A helical minibinder on the strands of a spore cortex-lytic protein

The surface covered by the binder was a patch of β-strands and adjoining loops on a spore cortex-lytic protein from Bacillota. It offered aliphatic side chains, a methionine, tyrosine and histidine rings, exposed backbone groups and a glutamate. All structures and binding outcomes described here were computed, and none was tested by experiment.

Target sequence: MSATGYIQVRAYTSAAQYPLKNVAIVITATDGTAVAMRLTDQSGKIAPIPIPVPPLAESQSPDPAERPYAVVNLYAHLAGYEQTEAENLQVFAGTTTVQNLEMIPLSELPDQWDQSVVYDTPPQNL

Starting binder, 63 residues: SEEDRRERYARQQRLIERAEEYFDRSDDPSPAFRRLYQFLLQFLRNGKEISDEELDELLYQLQ

Structure prediction before any mutation:
């Protein structure tokens, strides 16, 4: 029986952090399979997405192939904004991983940057 | 019940057809829109639930 971790987002724009409603959030497994799709609410948040994660007892193994977390990718899309991606999100049992998504309006980018922005999510040290 | 399962399947097929019609009407969709459309189709074909309102918003964003 697997354990569960969660993913939450905060989608916003500008330095004043105005929240963005109706951002399409897609969670994929590392093989590209879409496992969840949500729309952000008025606060720029989603219903937290449950993600299966290796049980804590098994996750204490030193074996690198049995990592203590799940890894997923996140894609965010909103019309008029550059598509935003967060790769290699680590989700741990009993915790909620929060991904902050600053969405950039297409009008604020050079013409050659209208594709997508990829956030580099560093591995956690803990 | 089997009747509930048949109704859910029929609804999912109609949702898939709506999404395909929207995409077919697109004139030269960007790579970003094509990617979102592929995620949506995969999501629907895997029997995942989505409300009519959520689908309408996603299809609006494909335009």
């Amino acid at each position: 029986m697997s354990a569960t971790g969660y993913i939450q987002v905060r989608a916003y724009t500008s330095a004043a952090q105005y929240p963005l409603k109706n951002v399409a959030i897609v969670i994929t497994a590392t093989d590209g399979t879409a496992v969840a799709m949500r729309l952000t609410d008025q606060s720029g948040k989603i219903a937290p997405i449950p993600i299966p994660v290796p049980p804590l007892a098994e996750s204490q193994s030193p074996d690198p192939a049995e990592r203590p977390y799940a890894v997923v990718n996140l894609y965010a899309h909103l019309a008029g904004y550059e598509q935003t991606e967060a790769e290699n999100l680590q989700v741990f049992a009993g915790t909620t991983t929060v991904q902050n998504l600053e969405m950039i309006p297409l009008s604020e980018l050079p013409d050659q940057w209208d594709q997508s922005v990829v956030y580099d999510t560093p591995p956690q040290n803990l | 019940s089997e009747e509930d399962r048949r109704e859910r399947y029929a609804r999912q097929q109609r949702l898939i057809e709506r999404a395909e019609e929207y995409f077919d009407r697109s004139d030269d969709p960007s790579p970003a829109f094509r990617r979102l459309y592929q995620f949506l189709l995969q999501f629907l074909r895997n029997g995942k639930e989505i409300s009519d309102e959520e689908l309408d918003e996603l299809l609006y964003q494909l335009q």

From the binder's second helix, Leu36, Phe39, Leu40 and Phe43 laid hydrophobic side chains on the strands, while Arg35 formed a salt bridge with target Glu85. From the third helix, Glu54, Glu57 and Leu58 gathered around target Leu39, and Gln61 hydrogen-bonded to the target backbone. Each mutant was made from the best design so far, called the template.

1. Ala32→Glu and Phe39→Leu altered the second helix, where Ala32 had touched target Gln83 and Phe39 had rested on target Val26, Thr28 and Tyr75. Given these changes, the mutant was expected to fall short of the template in binding, and it was set aside. It could not be placed reliably on the target. Either the new charge or the smaller side chain at position 39 may have been responsible.

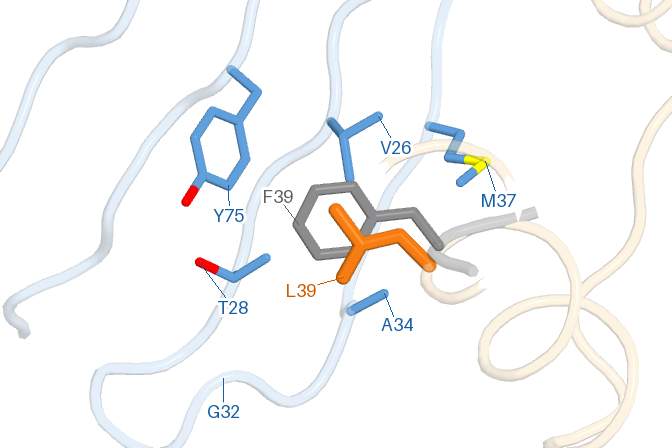
Phe39→Leu near target Val26, Thr28 and Tyr75, with the old side chain gray, the new one orange and target residues blue. These views use one predicted model apiece and draw its polar contacts as dashes; the discussion ignores those that don't recur across predictions.

2. Leu40→Ile and Leu41→Asn changed neighbors in the second helix. Leu40 had lain against target Met37, whereas Leu41 had no steady partner on the target. Under these changes, predicted affinity moved upward, and the mutant became the template. Ile40 still met Met37, Asn41 made no lasting contact, and binder Leu58 lost its contact with Met37. The β-branched isoleucine may have fitted the methionine better, although this pair alone could not establish that.

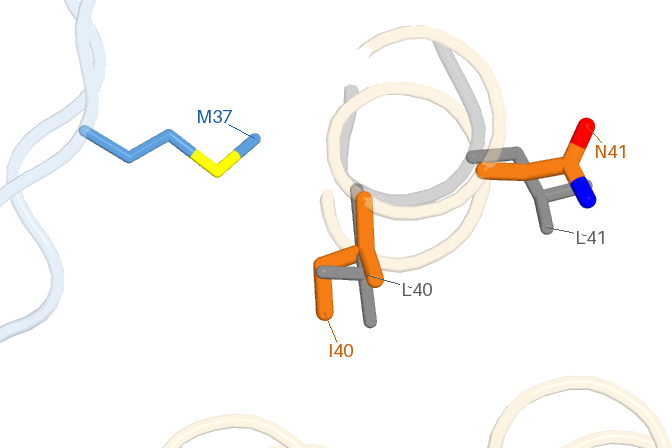
Leu40→Ile and Leu41→Asn, shown with target Met37.

3. Arg35→Glu, Leu36→Lys, Phe39→Val and Glu57→Arg spanned both contacting helices. On the target, Arg35 had engaged Tyr75 and Glu85, Leu36 had touched His77, Phe39 had covered Val26, Thr28 and Tyr75, and Glu57 had met Leu39. With all four included, the binder was predicted to underperform the template by a wide margin. No dependable binding mode emerged. Glu35 would probably have repelled target Glu85, and Lys36 put a charge at a packing site, but the effects could not be separated.

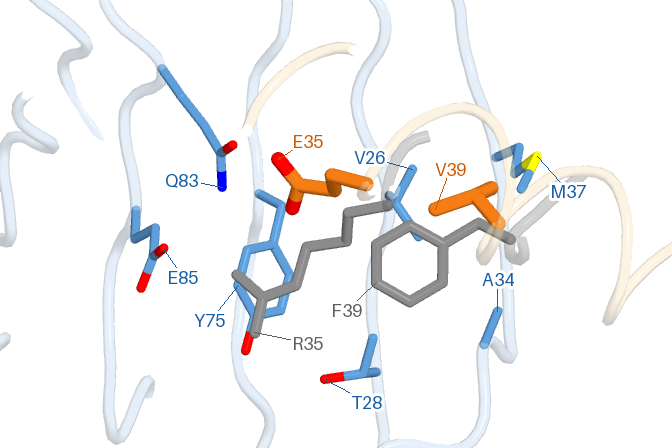
Phe39→Val and Arg35→Glu, overlaid on the template's pose near target Val26, Tyr75 and Glu85.

4. Ile40→Leu restored the original side chain at the position touching target Met37, leaving binder Asn41 in place. Given this reversal, the mutant was expected to bind far less well than the template, so Ile40 stayed. Its position on the target was uncertain. Since the two residues are isomers, shape appeared to matter here, at least alongside Asn41; leucine had been accommodated in the starting design.

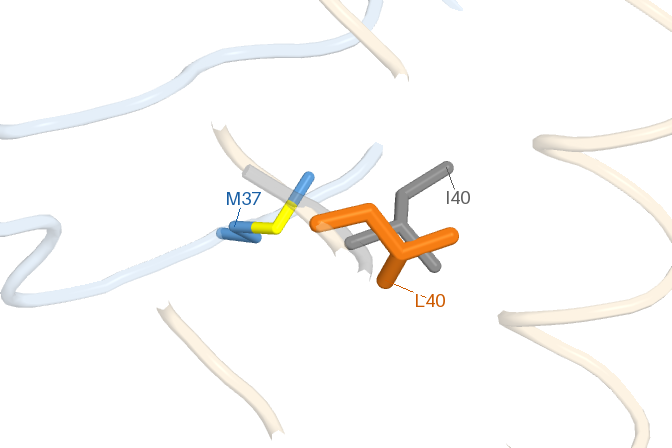
Ile40→Leu beside target Met37.

5. Glu2→Arg and Asp24→Glu in the first helix accompanied Asp27→Pro in the following loop. None of the old residues had held a steady target contact. Under these changes, computed affinity dropped sharply, and the template was kept. The complex was poorly defined, and lost side-chain contacts could not explain why. Proline may have constrained the loop and disturbed the arrangement of the helices.

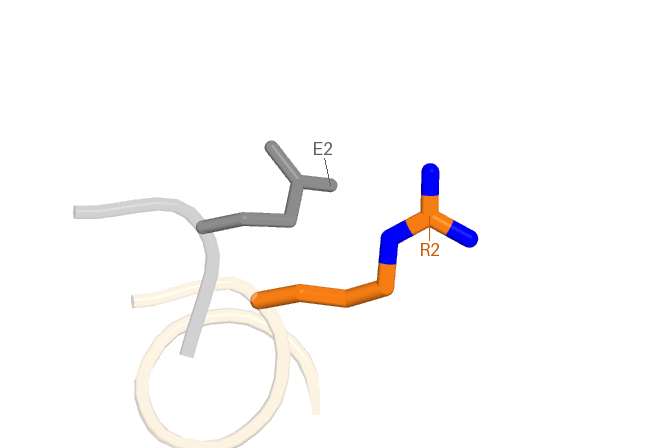
Glu2→Arg, with no target residue near enough to be drawn.

6. Phe39→Tyr added a hydroxyl to the ring lying on target Val26, Thr28 and Tyr75. Gln42→His, a turn further along, replaced a residue that had touched target Thr33 and hydrogen-bonded to the backbone of Ala34. With both included, the binder was predicted to trail far behind the template. It found no convincing placement. The shorter, stiffer histidine may have missed the backbone bond, or the hydroxyl may have fitted poorly.

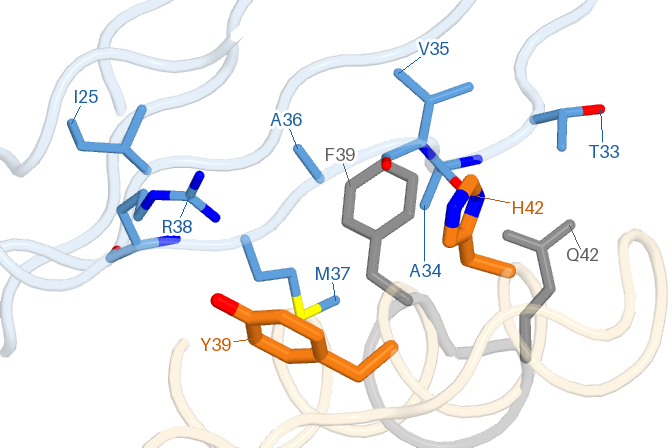
Phe39→Tyr and Gln42→His, overlaid on the template's pose near target Thr33, Ala34 and Met37.

7. Arg35→Tyr and Glu57→Phe exchanged charged residues for aromatic ones. Arg35 had lain on target Tyr75 and paired with Glu85, while Glu57 had touched target Leu39. Given these changes, the mutant was expected to fall well short of the template in binding. Its contacts could not be assigned reliably. Loss of the salt bridge was a plausible cause, though the ring at position 57 could also have contributed.

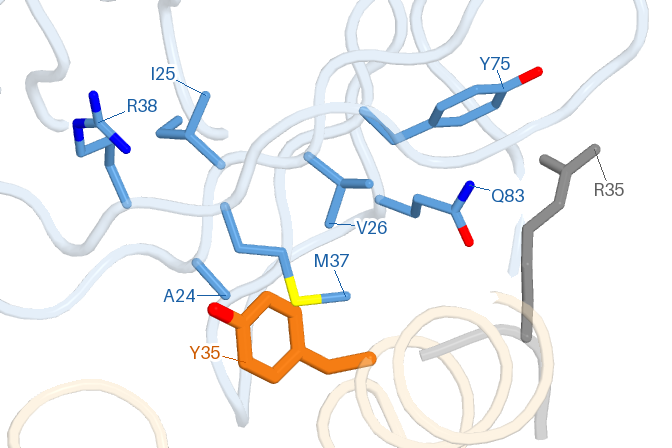
Arg35→Tyr, overlaid on the template's pose with target Val26, Tyr75 and Gln83.

8. Phe39→Asp alone put a short carboxylate where the ring had covered target Val26, Thr28 and Tyr75. Under this change, modelled affinity fell steeply, and Phe39 was retained. No well-defined complex resulted. In this template, aspartate probably gave up hydrophobic packing and incurred the cost of removing water from a charge.

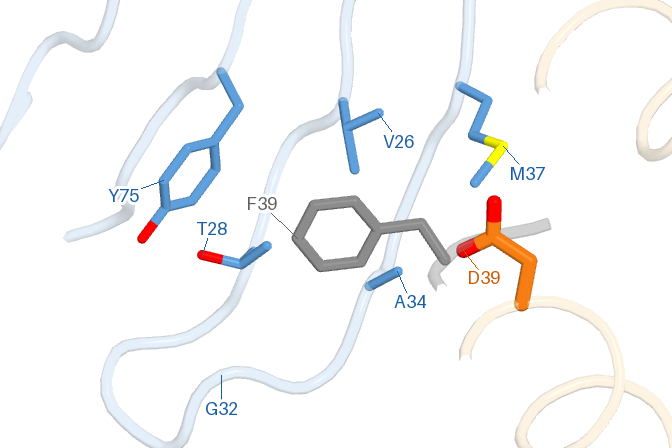
Phe39→Asp, overlaid on the template's pose near target Val26, Thr28 and Tyr75.

9. Asn46→Gln, late in the second helix, was paired with Ile50→Leu in the next loop. Neither old residue had contacted the target consistently. With both included, the binder was predicted to outbind the template, and it took over that role. Gln46 hydrogen-bonded to the backbone of target Ala34, Leu50 had no steady partner, and binder Leu58 regained target Met37. An extra methylene plausibly brought the amide within reach of the strand, although the glutamine was not tested alone.

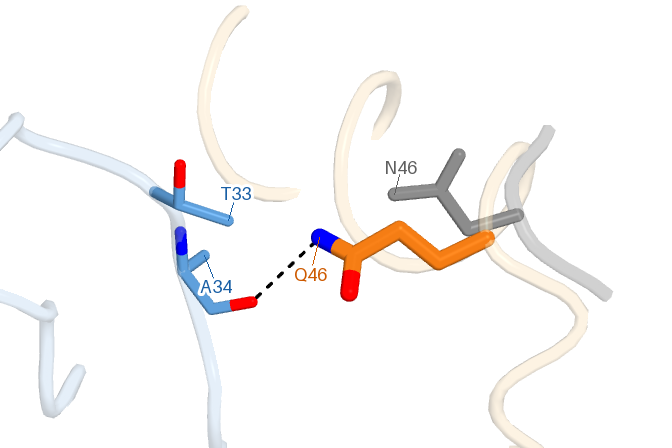
Asn46→Gln near target Thr33 and Ala34.

10. Phe39→Asp was made in the template now carrying Gln46 and Leu50, again removing the ring from target Val26, Thr28 and Tyr75. Given this change, the mutant was expected to bind much more weakly than the template and was dropped. Its binding mode remained unresolved. The additional backbone bond nearby was apparently not enough to offset the exchange of a ring for a charge.

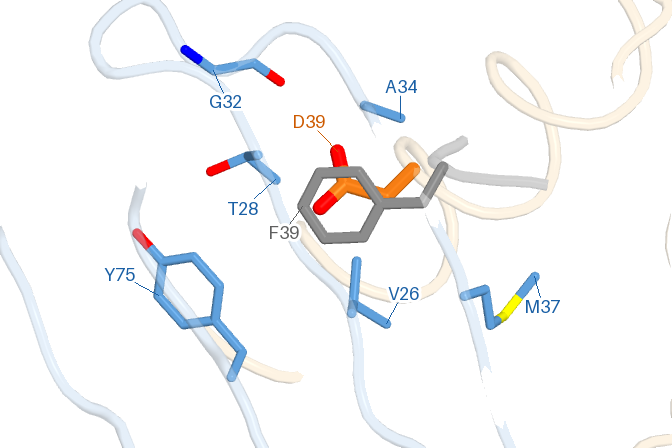
Phe39→Asp among target Val26, Thr28, Ala34 and Tyr75.

11. Ala32→Leu, Phe33→Gly and Ile40→Asn replaced second-helix residues that, in this template, touched target Gln83, His77 and Met37, respectively. Under these changes, predicted affinity moved far downward, and none was kept. The mutant had no clear seat on the target. Leucine may have crowded Gln83, glycine may have loosened the helix, and polar asparagine was probably a poor partner for methionine.

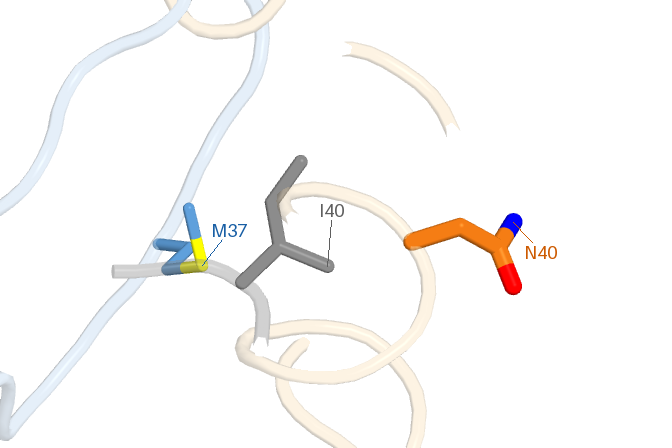
Ile40→Asn, overlaid on the template's pose beside target Met37.

12. Ala32→Val enlarged the residue against target Gln83, and Phe43→Leu removed a ring that had stretched across target Ala34, Val35, Ala36 and Met37. With this pair included, the binder was expected to underperform the template severely. No trustworthy arrangement was obtained. Leucine may have covered the strand less fully, while valine, which favors helices less than alanine does, may have added its own cost.

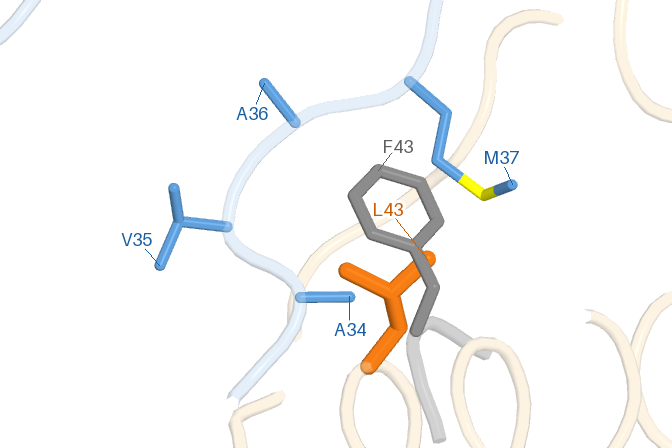
Phe43→Leu along target Ala34, Val35, Ala36 and Met37.

13. Arg8→Leu, Phe33→Ala and Asp56→Ala placed one change in each helix. Only Phe33 had made a steady contact, with target His77. Given these changes, the mutant was expected to surpass the template in binding, and all three were carried forward. Ala33 only grazed His77, the other two made no regular contact, and binder Glu57 picked up target Asn22. The ring thus seemed dispensable. The gain may have reflected the helix-forming tendency of alanine, but could not be assigned to one change.

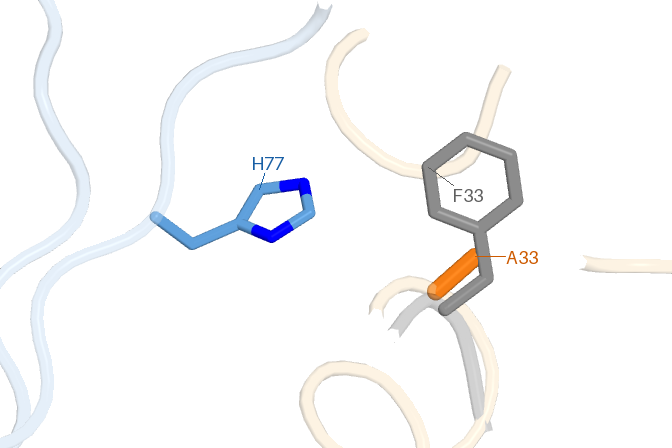
Phe33→Ala beside target His77.

14. Arg35→Tyr was combined with Gln61→Asn in the third helix. Arg35 had engaged target Tyr75 and Glu85; Gln61 had hydrogen-bonded to the backbone of target Asn22 and Ala79, made a backbone hydrogen bond with His77 and touched Leu78. Under these changes, computed affinity sank far below that of the template. The binder's placement was indeterminate. The salt bridge was no longer possible and the shorter amide may not have reached its partners, so both polar anchors were probably compromised.

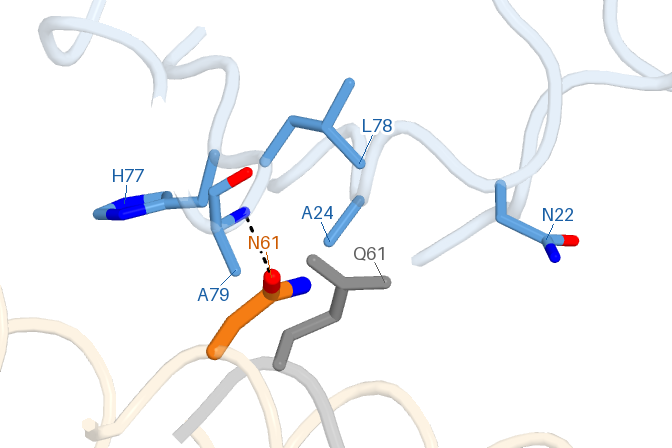
Gln61→Asn near target Asn22, His77, Leu78 and Ala79.

15. Gln46→Val removed the amide bonded to the backbone of target Ala34, and Leu58→Glu replaced a third-helix residue nestled against target Ala24, Met37 and Leu39. With both included, the binder was predicted to be much weaker than the template. It adopted no reliable orientation. A carboxylate probably suited that nonpolar patch badly, and valine's side chain could not hydrogen-bond.

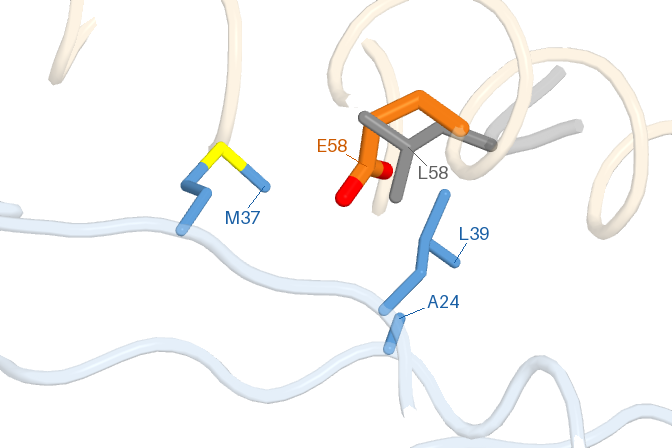
Leu58→Glu, overlaid on the template's pose with target Ala24, Met37 and Leu39.

16. Glu3→Leu changed a residue near the start of the first helix that had no steady target contact. Given this change, the mutant was expected to bind better than the template, which it replaced. Leu3 made no lasting contact either, so the interface offered no explanation for the gain.

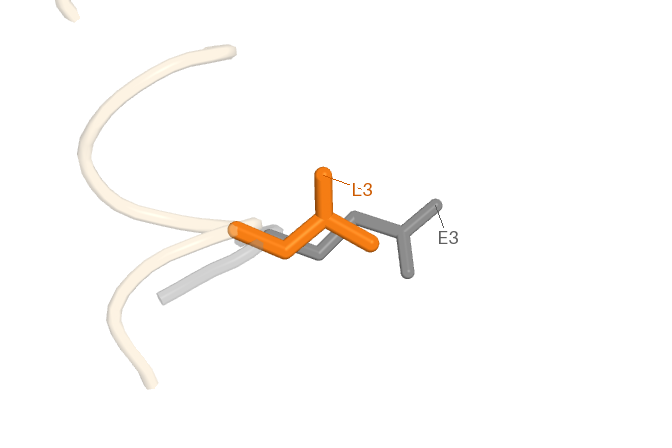
Glu3→Leu, with no target residue close enough to appear.

17. Leu15→Gln, Phe39→Asp, Lys48→Gly and Glu53→Asp were made together. Phe39 had covered target Val26, Thr28 and Tyr75, and Lys48, in a binder loop, had brushed target Val35. Leu15 and Glu53, in the binder's first and third helices, had no steady target partners. Under these changes, predicted affinity moved upward, and all four were kept. Asp39 lay against target Ala34 and Tyr75 and hydrogen-bonded to the tyrosine, while the other new residues made no consistent contact. Binder Ala32 and Arg35 gained hydrogen bonds with target Gln83, whereas Gln42 lost target Thr33 and Leu58 lost target Met37. Because aspartate alone had twice been strongly disfavored, the accompanying changes, or those adopted since mutant 10, may have let the helix settle where a carboxylate could find a polar partner.

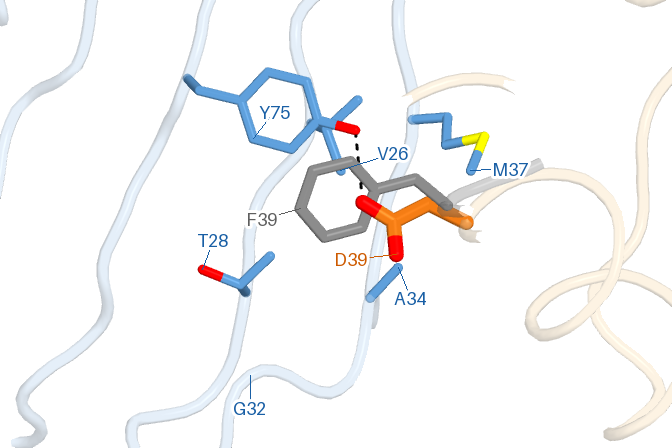
Phe39→Asp with target Val26, Thr28, Ala34 and Tyr75.

Mutant 17 was the best design overall, with a confidently modelled interface and predicted binding far better than at the start. It carried Glu3→Leu, Arg8→Leu, Leu15→Gln, Phe33→Ala, Phe39→Asp, Leu40→Ile, Leu41→Asn, Asn46→Gln, Lys48→Gly, Ile50→Leu, Glu53→Asp and Asp56→Ala.

Final sequence: SELDRRELYARQQRQIERAEEYFDRSDDPSPAARRLYQDINQFLRQGGELSDDELAELLYQLQ

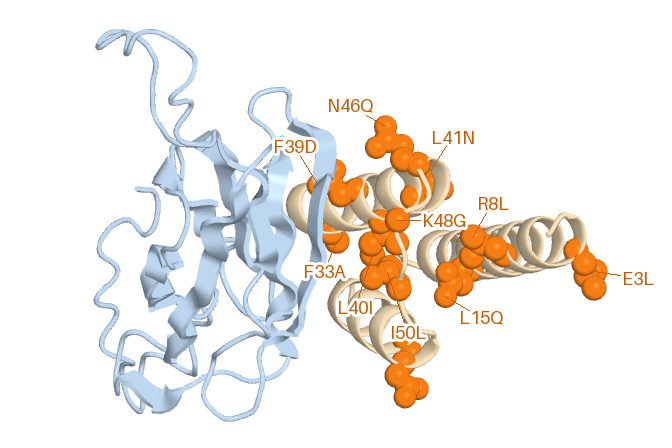
The final complex, with the target pale blue, the binder pale orange and side chains that differ from the start as orange spheres.

The predictions favored a binder with a hydrophobic center: Leu36 against target Ala24 and His77, β-branched Ile40 on Met37, aromatic Phe43 along Val35 to Met37, and Leu58 against Ala24 and Leu39. Around it they favored a small Ala32 beside target Gln83, a positive Arg35 paired with Glu85, and glutamines at 42 and 61 long enough to reach the target backbone. Binder Glu54 and Glu57 flanked target Leu39. Gln46 was retained, although its backbone bond was not among the final contacts. Position 39 depended on context, accepting phenylalanine in the earlier templates and aspartate only in the final combination.

The changes to avoid, mostly judged in combination, were polar or charged residues at binder positions 36, 40 and 58, leucine at 40 beside Asn41, larger residues at 32, and replacement of Arg35, Gln42, Phe43 or Gln61. Changes away from the interface moved predicted binding in both directions, so they could not be assumed neutral.